Substitutions in a nanobody against a Brevundimonas Hpt domain protein

The target was an Hpt domain-containing protein from Brevundimonas, possibly a single domain of a longer chain. The site combined helical surface with two loops, and offered exposed backbone, hydrophobic side chains and charges of both signs. The structures and effects described here came from prediction, and real binding may differ.

Target sequence: MSADALEPLRLRFRQRAGEESRHLADALARGDISEIERLAHGLAGVAGLFGFADIGALALEIDGEFARGEALSLDKVRALIIALEGLSPYS

Starting nanobody: QVQLQESGGGLVQPGGSLRLSCAASGDISSINSYGWYRQAPGHQRELVAVKSGDRPGAYTESVKGRFTISRDNARKMVYLQMNSLKPEDTAVYYCNALRSIGGGPARLYAFYWGQGTQVTVSS

Here is the predicted structure of the unmutated complex.
């Protein structure tokens, strides 16, 4: 894959990061654990691939807690929200 | 409609335990999750623990390992067992229920709140 082939996808992800952060924050505020799972799973699948390793690692940790049936850490969800907000070009 | 009534708050010494109860009544068959929130004076209400279906509870880190949320469907009760209490746990504790009533892109939700119960941890 050429050096520039992923750049449009990285730009799109960065542009959407603020929206993803807001969706996670809203889900957390209302205690919507199923929505948190869905959002984290989606992020785990793509963020690391596009070079956002910190976001990818947090999302994978959260997704793994769900997959193993472990008690979810709400603070990891807050950390993911902050990381996504910091990536947003509109922050 | 859903009605929530908390009980079990009180004054306790550091290191002590309390069990908060939340009685749920009304149309509760479609509730997605129950939560416990707390609010200290001068602070915003924060989510502390959530019980969603049969999943293990979700917790804020400051209470993880000390607090346990549980649910008794037969008695229509939600509990928060609070162990190893600290002065920073002092707050009004609120029971909350979440119902998801829409499934499209514009998801619809209903929230239900109790009146709150005071927990004070003081030596």
């Amino acid at each position: 894959m050429s050096a520039d082939a992923l750049e449009p996808l990285r730009l799109r992800f960065r542009q959407r990061a603020g929206e993803e952060s807001r969706h996670l924050a809203d889900a957390l505020a209302r205690g919507d654990i199923s929505e948190i799972e869905r959002l984290a799973h989606g992020l785990a699948g793509v963020a690391g691939l596009f070079g956002f390793a910190d976001i990818g690692a947090l999302a994978l940790e959260i997704d793994g807690e769900f997959a193993r049936g472990e008690a979810l850490s709400l603070d990891k969800v807050r950390a993911l929200i902050i990381a996504l907000e910091g990536l947003s070009p509109y922050s | 409609q859903v009605q929530l009534q908390e009980s079990g708050g009180g004054l306790v010494q550091p290191g002590g335990s309390l069990r908060l109860s939340c009685a749920a009544s009304g149309d509760i068959s479609s509730i997605n999750s129950y939560g416990w929130y707390r609010q200290a004076p001068g602070h915003q209400r924060e989510l502390v623990a959530v019980k969603s279906g049969d999943r293990p509870g979700a917790y804020t880190e400051s209470v993880k390992g000390r607090f346990t949320i549980s649910r008794d469907n037969a008695r229509k009760m939600v509990y928060l067992q609070m162990n190893s209490l600290k002065p920073e746990d002092t707050a009004v504790y609120y029971c909350n229920a979440l119902r998801s009533i829409g499934g499209g892109p514009a998801r619809l939700y209903a929230f239900y709140w109790g009146q709150g119960t005071q927990v004070t941890v003081s030596s």

Residues are numbered sequentially along each chain, without an antibody numbering scheme. The nanobody's CDR1 and CDR3 faced the target's Ala29 to Asp32, while CDR2 and the adjoining framework reached Ile33, Glu37 and the stretch from Gly69 to Asp75. Every substitution was in the binder, and each candidate was compared with the parent sequence, meaning the best design up to that point.

The first candidate carried Leu98Lys in CDR3 and was predicted to bind more readily. Leucine had rested against the target's Arg30 and Asp32, whereas lysine lay along Ala29 and Arg30. The binder's Ser33 also moved its hydrogen bond from the backbone of target Gly31 to that of Arg30. A flexible chain with a polar tip may have suited this polar edge better. This became the parent sequence.

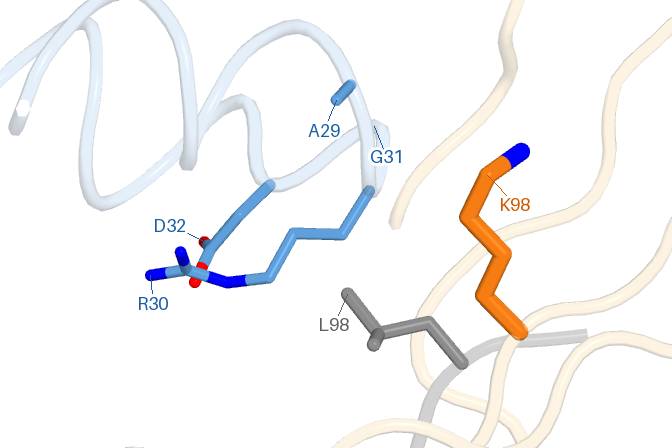
Leu98Lys beside target Ala29, Arg30, Gly31 and Asp32, with the old side chain gray, the new one orange and the target's residues blue. Throughout, dashed lines are the polar contacts of just the one model drawn; the text follows the consensus of the predictions, so the two can differ.

Versus the parent sequence, Ser33Asn in CDR1 was expected to bind worse. Serine had hydrogen-bonded to the backbone of target Arg30 and nestled against Gly31. Asparagine made only a hydrogen bond to the Gly31 backbone, suggesting that the short hydroxyl was better placed than a longer amide.

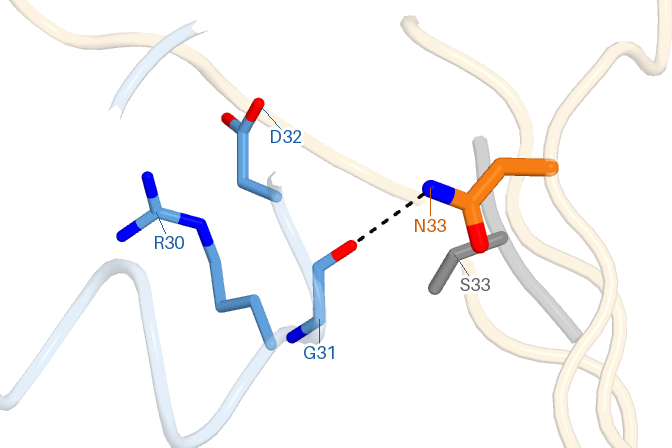
Ser33Asn with target Arg30, Gly31 and Asp32.

With Gly57Phe in CDR2, the modelled grip was far worse. Glycine had made a backbone-to-backbone hydrogen bond with target Leu72, and the candidate had no reliable docked position. Glycine permits backbone angles that other residues resist, which this pairing may have required.

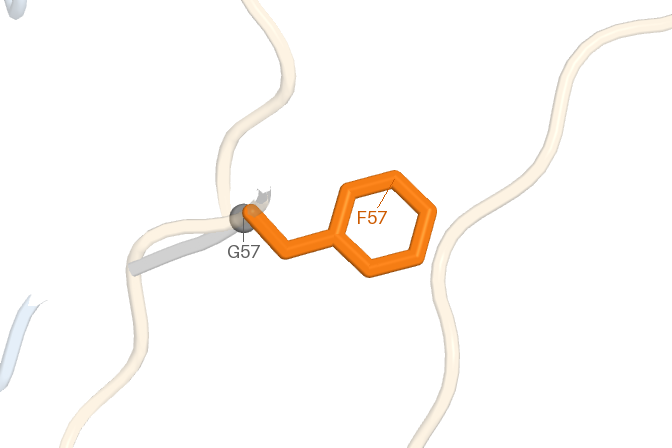
Gly57Phe, with no target residue close enough to be drawn.

Given Tyr59Thr in CDR2, the binder was predicted to bind much less readily. Tyrosine had lain against target Ala71 while its backbone paired with Leu72 and Leu74. The threonine version could not be placed with confidence. Threonine can make the same backbone bonds, so the ring itself probably mattered.

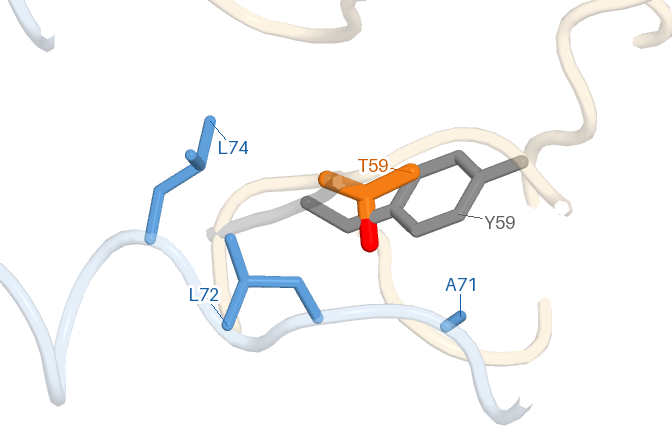
Tyr59Thr with target Ala71, Leu72 and Leu74.

Compared with the parent sequence, Ser33His was computed to bind worse. Histidine touched target Arg30, Gly31 and Asp32 and hydrogen-bonded to the Gly31 backbone, but serine's bond to Arg30 was gone. Elsewhere, the binder's Lys98 gained a bond to the target's Ala29 backbone, and its Pro56 lost contact with Glu70. Touching more of the target did not amount to a better fit.

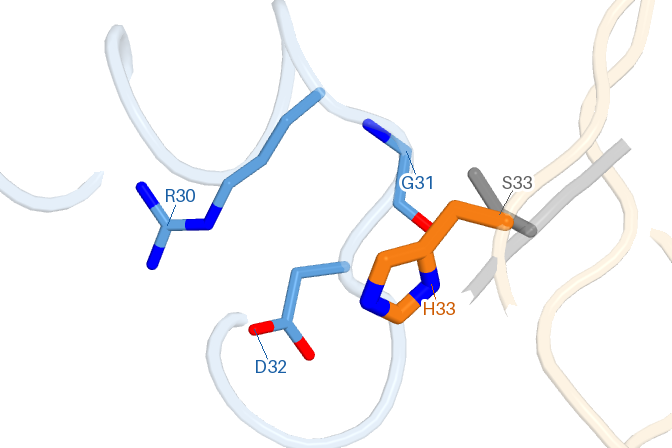
Ser33His with target Arg30, Gly31 and Asp32.

With Val50Met and Ala58Val together in CDR2, the predicted hold was far weaker. Valine had sat against target Gly31 and Ile33, and alanine against Leu72 and Leu74. No dependable complex emerged. Both replacements were larger and may have crowded these spots, though their effects could not be separated.

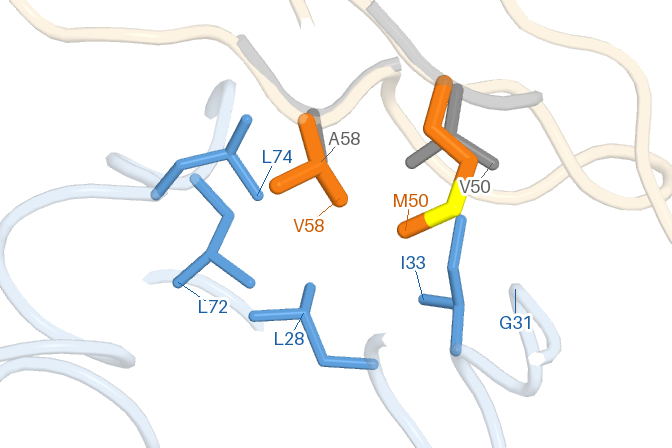
Val50Met and Ala58Val with target Leu28, Gly31, Ile33, Leu72 and Leu74.

Carrying Tyr59Pro, the next candidate was expected to bind far less readily, and its placement was uncertain. Like threonine, proline removed the ring that had met target Ala71. It also lacks a backbone NH, so it was unlikely to preserve the full pairing with Leu72 and Leu74.

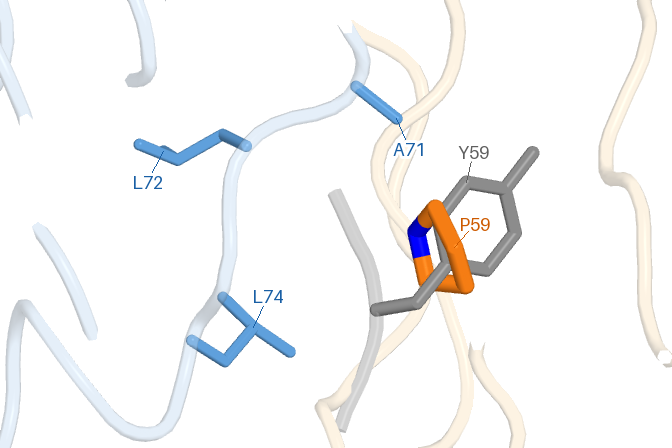
Tyr59Pro laid onto the earlier design's pose, with target Ala71, Leu72 and Leu74.

Against the parent sequence, Lys98Arg was predicted to bind worse. Arginine kept the contact with target Arg30 but lost lysine's contact with Ala29. Both are positive, so the difference probably lay in shape, with the broad guanidinium group fitting less well.

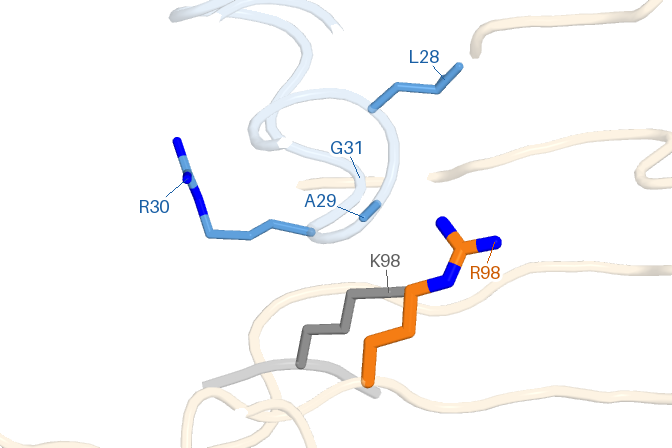
Lys98Arg with target Leu28, Ala29, Arg30 and Gly31.

With Asn32Leu in CDR1, the modelled grip improved. Asparagine had made no lasting contact, whereas leucine leaned on target Arg30 and Asp32, plausibly using the carbon portions of those charged side chains. The binder's Ser52 also traded packing on target Ile33 for hydrogen bonds to the backbones of Gly31 and Ile33. This candidate, which retained Lys98, became the parent sequence.

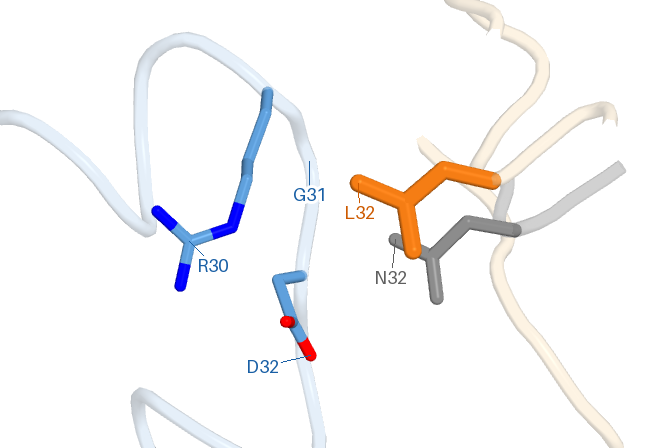
Asn32Leu with target Arg30, Gly31 and Asp32.

Given Ser33Trp, the binder was computed to bind much less readily. No trustworthy arrangement replaced the one in which serine had met target Arg30 and Gly31. The large indole probably could not be accommodated so near the target's backbone.

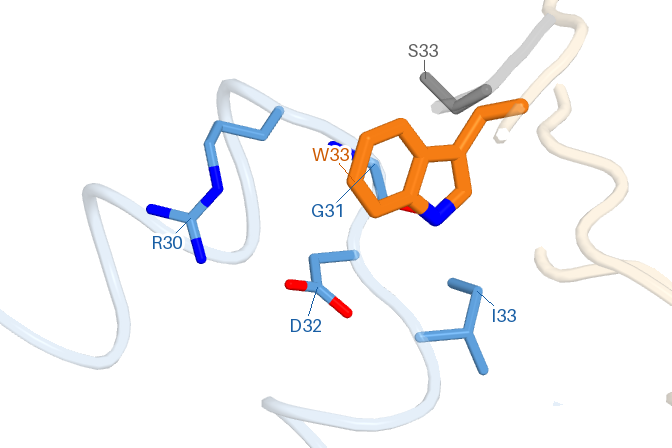
Ser33Trp with target Arg30, Gly31, Asp32 and Ile33.

Versus the parent sequence, Ser52Val in CDR2 was predicted to bind far worse, and the model could not settle on a complex. Valine has no hydroxyl to reproduce serine's bonds to the backbones of target Gly31 and Ile33, and would likely have left those polar groups facing a greasy side chain.

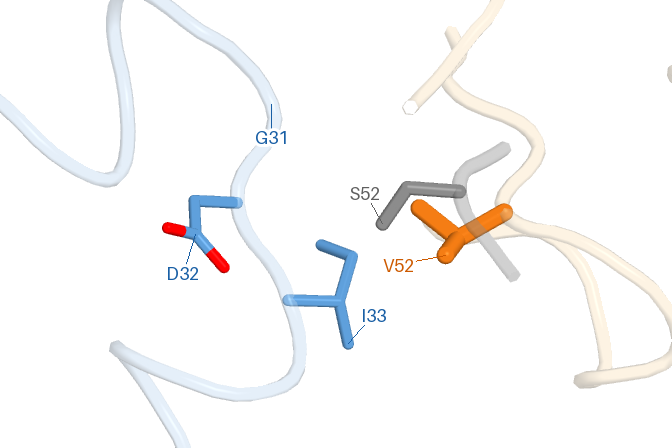
Ser52Val with target Gly31, Asp32 and Ile33.

With Leu32Phe in CDR1 and Arg55Glu in CDR2, the expected grip was far poorer and the docking unreliable. Leucine had touched target Arg30 and Asp32, while arginine had lain on Ile33 and Ser34 and formed a salt bridge with Glu37. Glutamate could have repelled Glu37, although the bulkier phenylalanine may also have contributed.

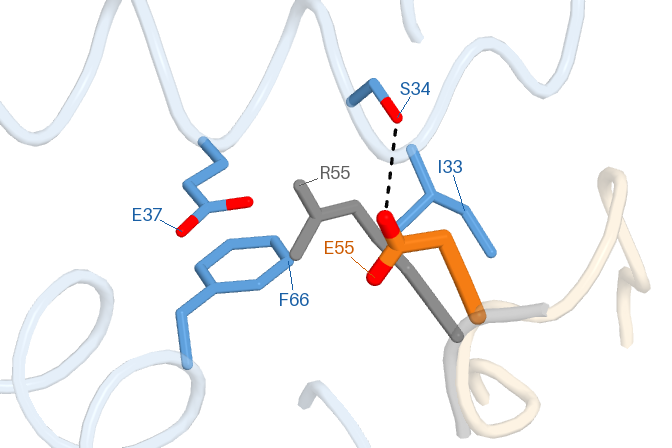
Arg55Glu with target Ile33, Ser34, Glu37 and Phe66.

Bearing Ser33Phe, the binder was predicted to bind far less readily. The ring spread over target Arg30, Gly31 and Asp32 but could not make serine's hydrogen bond. The binder's Leu32 lost Arg30, and Ser52 lost both bonds to the target's backbone. New packing on target Ile33 and a framework hydrogen bond to Arg78 apparently did not compensate.

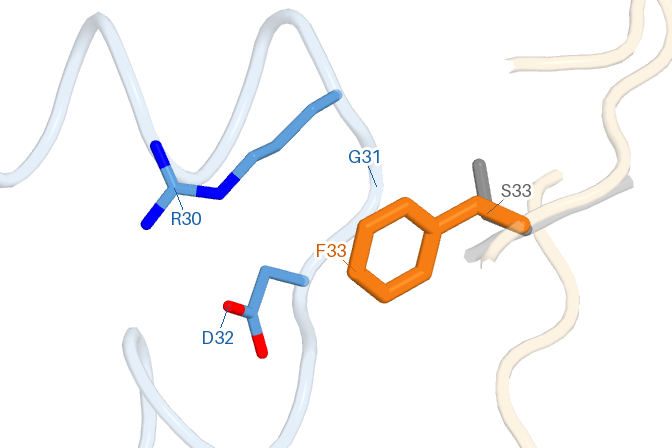
Ser33Phe with target Arg30, Gly31 and Asp32.

Relative to the parent sequence, Ser33Thr with Lys98Asp was computed to bind far worse, with no convincing placement. Threonine kept a hydroxyl but added a methyl group near target Arg30 and Gly31. Aspartate replaced the long chain that had reached Ala29 and Arg30 with a short acid. Either could have been responsible.

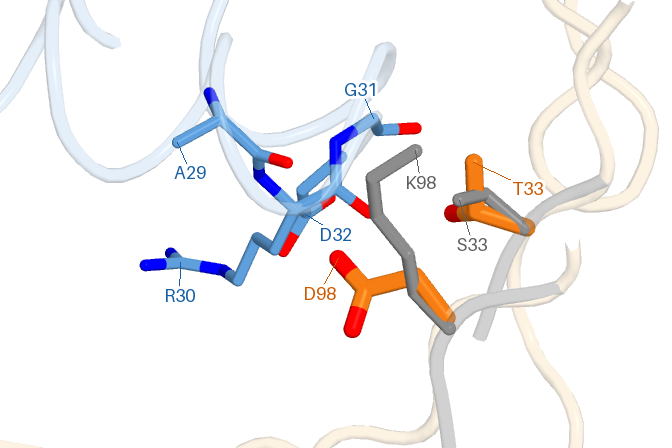
Ser33Thr and Lys98Asp laid onto the earlier design's pose, with target Ala29, Arg30, Gly31 and Asp32.

With Arg55Ala alone, the modelled hold was much weaker. Alanine still touched target Ile33, but lost the Ser34 contact and the salt bridge to Glu37. This pointed to the value of a positive charge long enough to reach that glutamate.

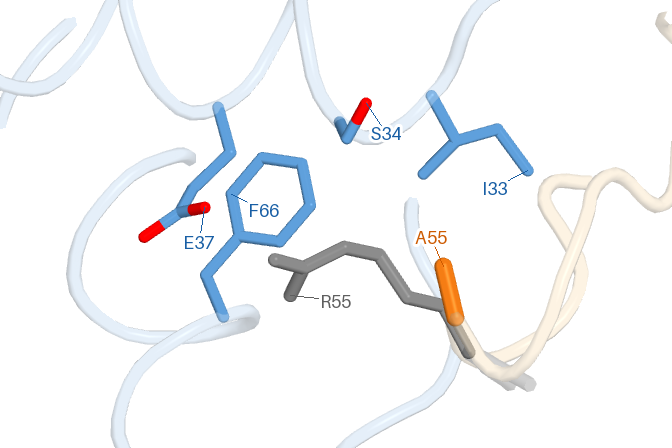
Arg55Ala with target Ile33, Ser34, Glu37 and Phe66.

Given Arg55Lys and the CDR3 substitution Phe111Asp, the binder was expected to bind more readily. Lysine gave up target Ser34 but kept the Ile33 contact and the Glu37 salt bridge. Phenylalanine had only grazed target Ala29, and aspartate made no consistent contact. In the framework, Thr60 gained a hydrogen bond to target Asp75, and Lys64 came to rest on Ser73. Neither substitution could be credited alone, and both passed into the parent sequence.

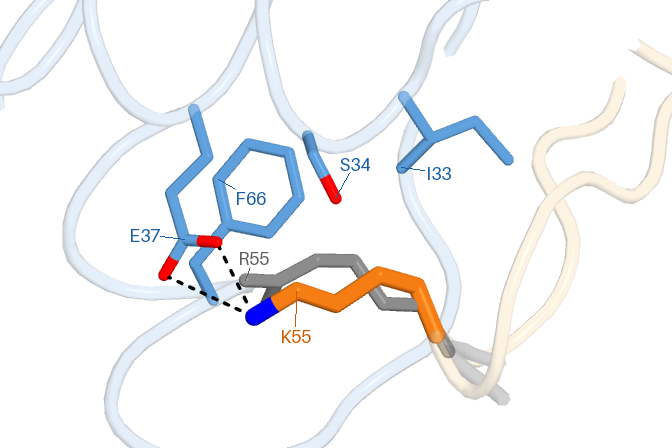
Arg55Lys with target Ile33, Ser34, Glu37 and Phe66.

Versus the parent sequence, Ser33Tyr with Arg107Ile in CDR3 was predicted to bind far worse. Tyrosine covered target Arg30 to Asp32 and hydrogen-bonded to Asp32, but serine's backbone bond disappeared. As with phenylalanine, the binder gained packing on target Ile33, while its Leu32 lost Arg30 and its Ser52 lost the bond to Gly31. Isoleucine removed a like-charge pairing with target Arg30 but also the packing against it. The ring was a likely culprit, though it was not tested alone.

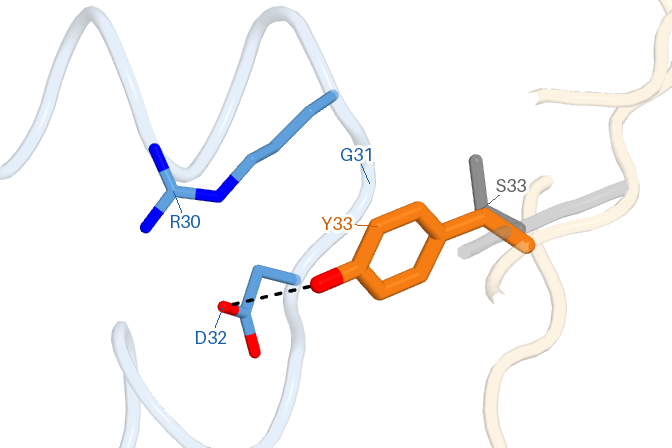
Ser33Tyr with target Arg30, Gly31 and Asp32.

With Tyr59Gln and Lys98Met, the computed grip was far worse and the binding position unresolved. Glutamine removed the ring beside target Ala71, at the residue that paired with Leu72 and Leu74. Methionine kept a long chain near Ala29 and Arg30 but dropped the charge. The result matched the other losses of Tyr59, without revealing methionine's own effect.

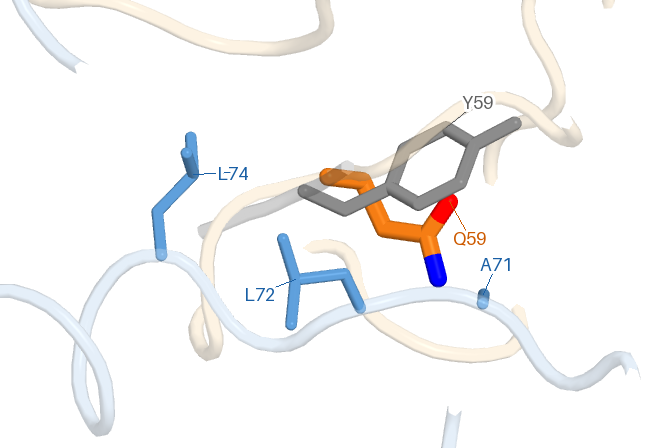
Tyr59Gln laid onto the earlier design's pose, with target Ala71, Leu72 and Leu74.

The best design overall carried Asn32Leu, Arg55Lys, Leu98Lys and Phe111Asp. It was predicted to bind far better than the starting nanobody, with a confidently modelled interface.

Final sequence: QVQLQESGGGLVQPGGSLRLSCAASGDISSILSYGWYRQAPGHQRELVAVKSGDKPGAYTESVKGRFTISRDNARKMVYLQMNSLKPEDTAVYYCNAKRSIGGGPARLYADYWGQGTQVTVSS

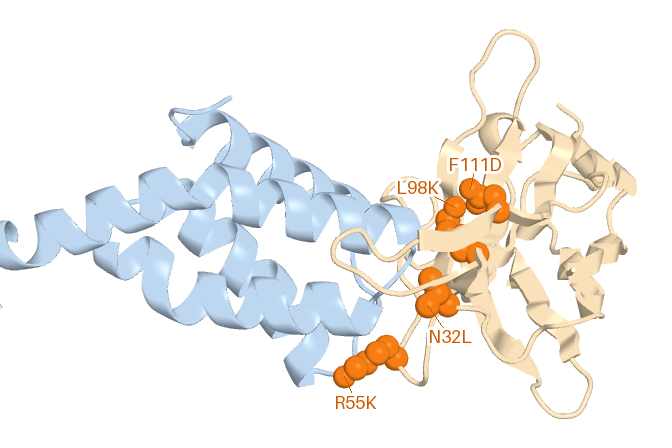
The whole final complex, with the target pale blue, the binder pale orange and the side chains that differ from the start as orange spheres.

Around the target's Ala29 to Ile33, the predictions favored small hydroxyls that could reach exposed backbone, supplied by the binder's Ser33 and Ser52. Beside them, leucine at binder position 32 and lysine at 98 lay against target Arg30. Target Glu37 called for a long, positive side chain at binder position 55, either lysine or arginine. Along target Ala71 to Leu74, the predictions favored backbone pairing through the binder's Gly57 and Tyr59, with the tyrosine ring retained and the framework's Thr60, Glu61 and Lys64 adding polar contacts nearby.

The changes to avoid, by the same predictions, were larger side chains at binder position 33, especially aromatic ones, and bulk at 57. Losing the hydroxyl at 52, the positive charge at 55 or the tyrosine at 59 was also unfavorable, as were arginine at 98 and enlarging 50 and 58 together.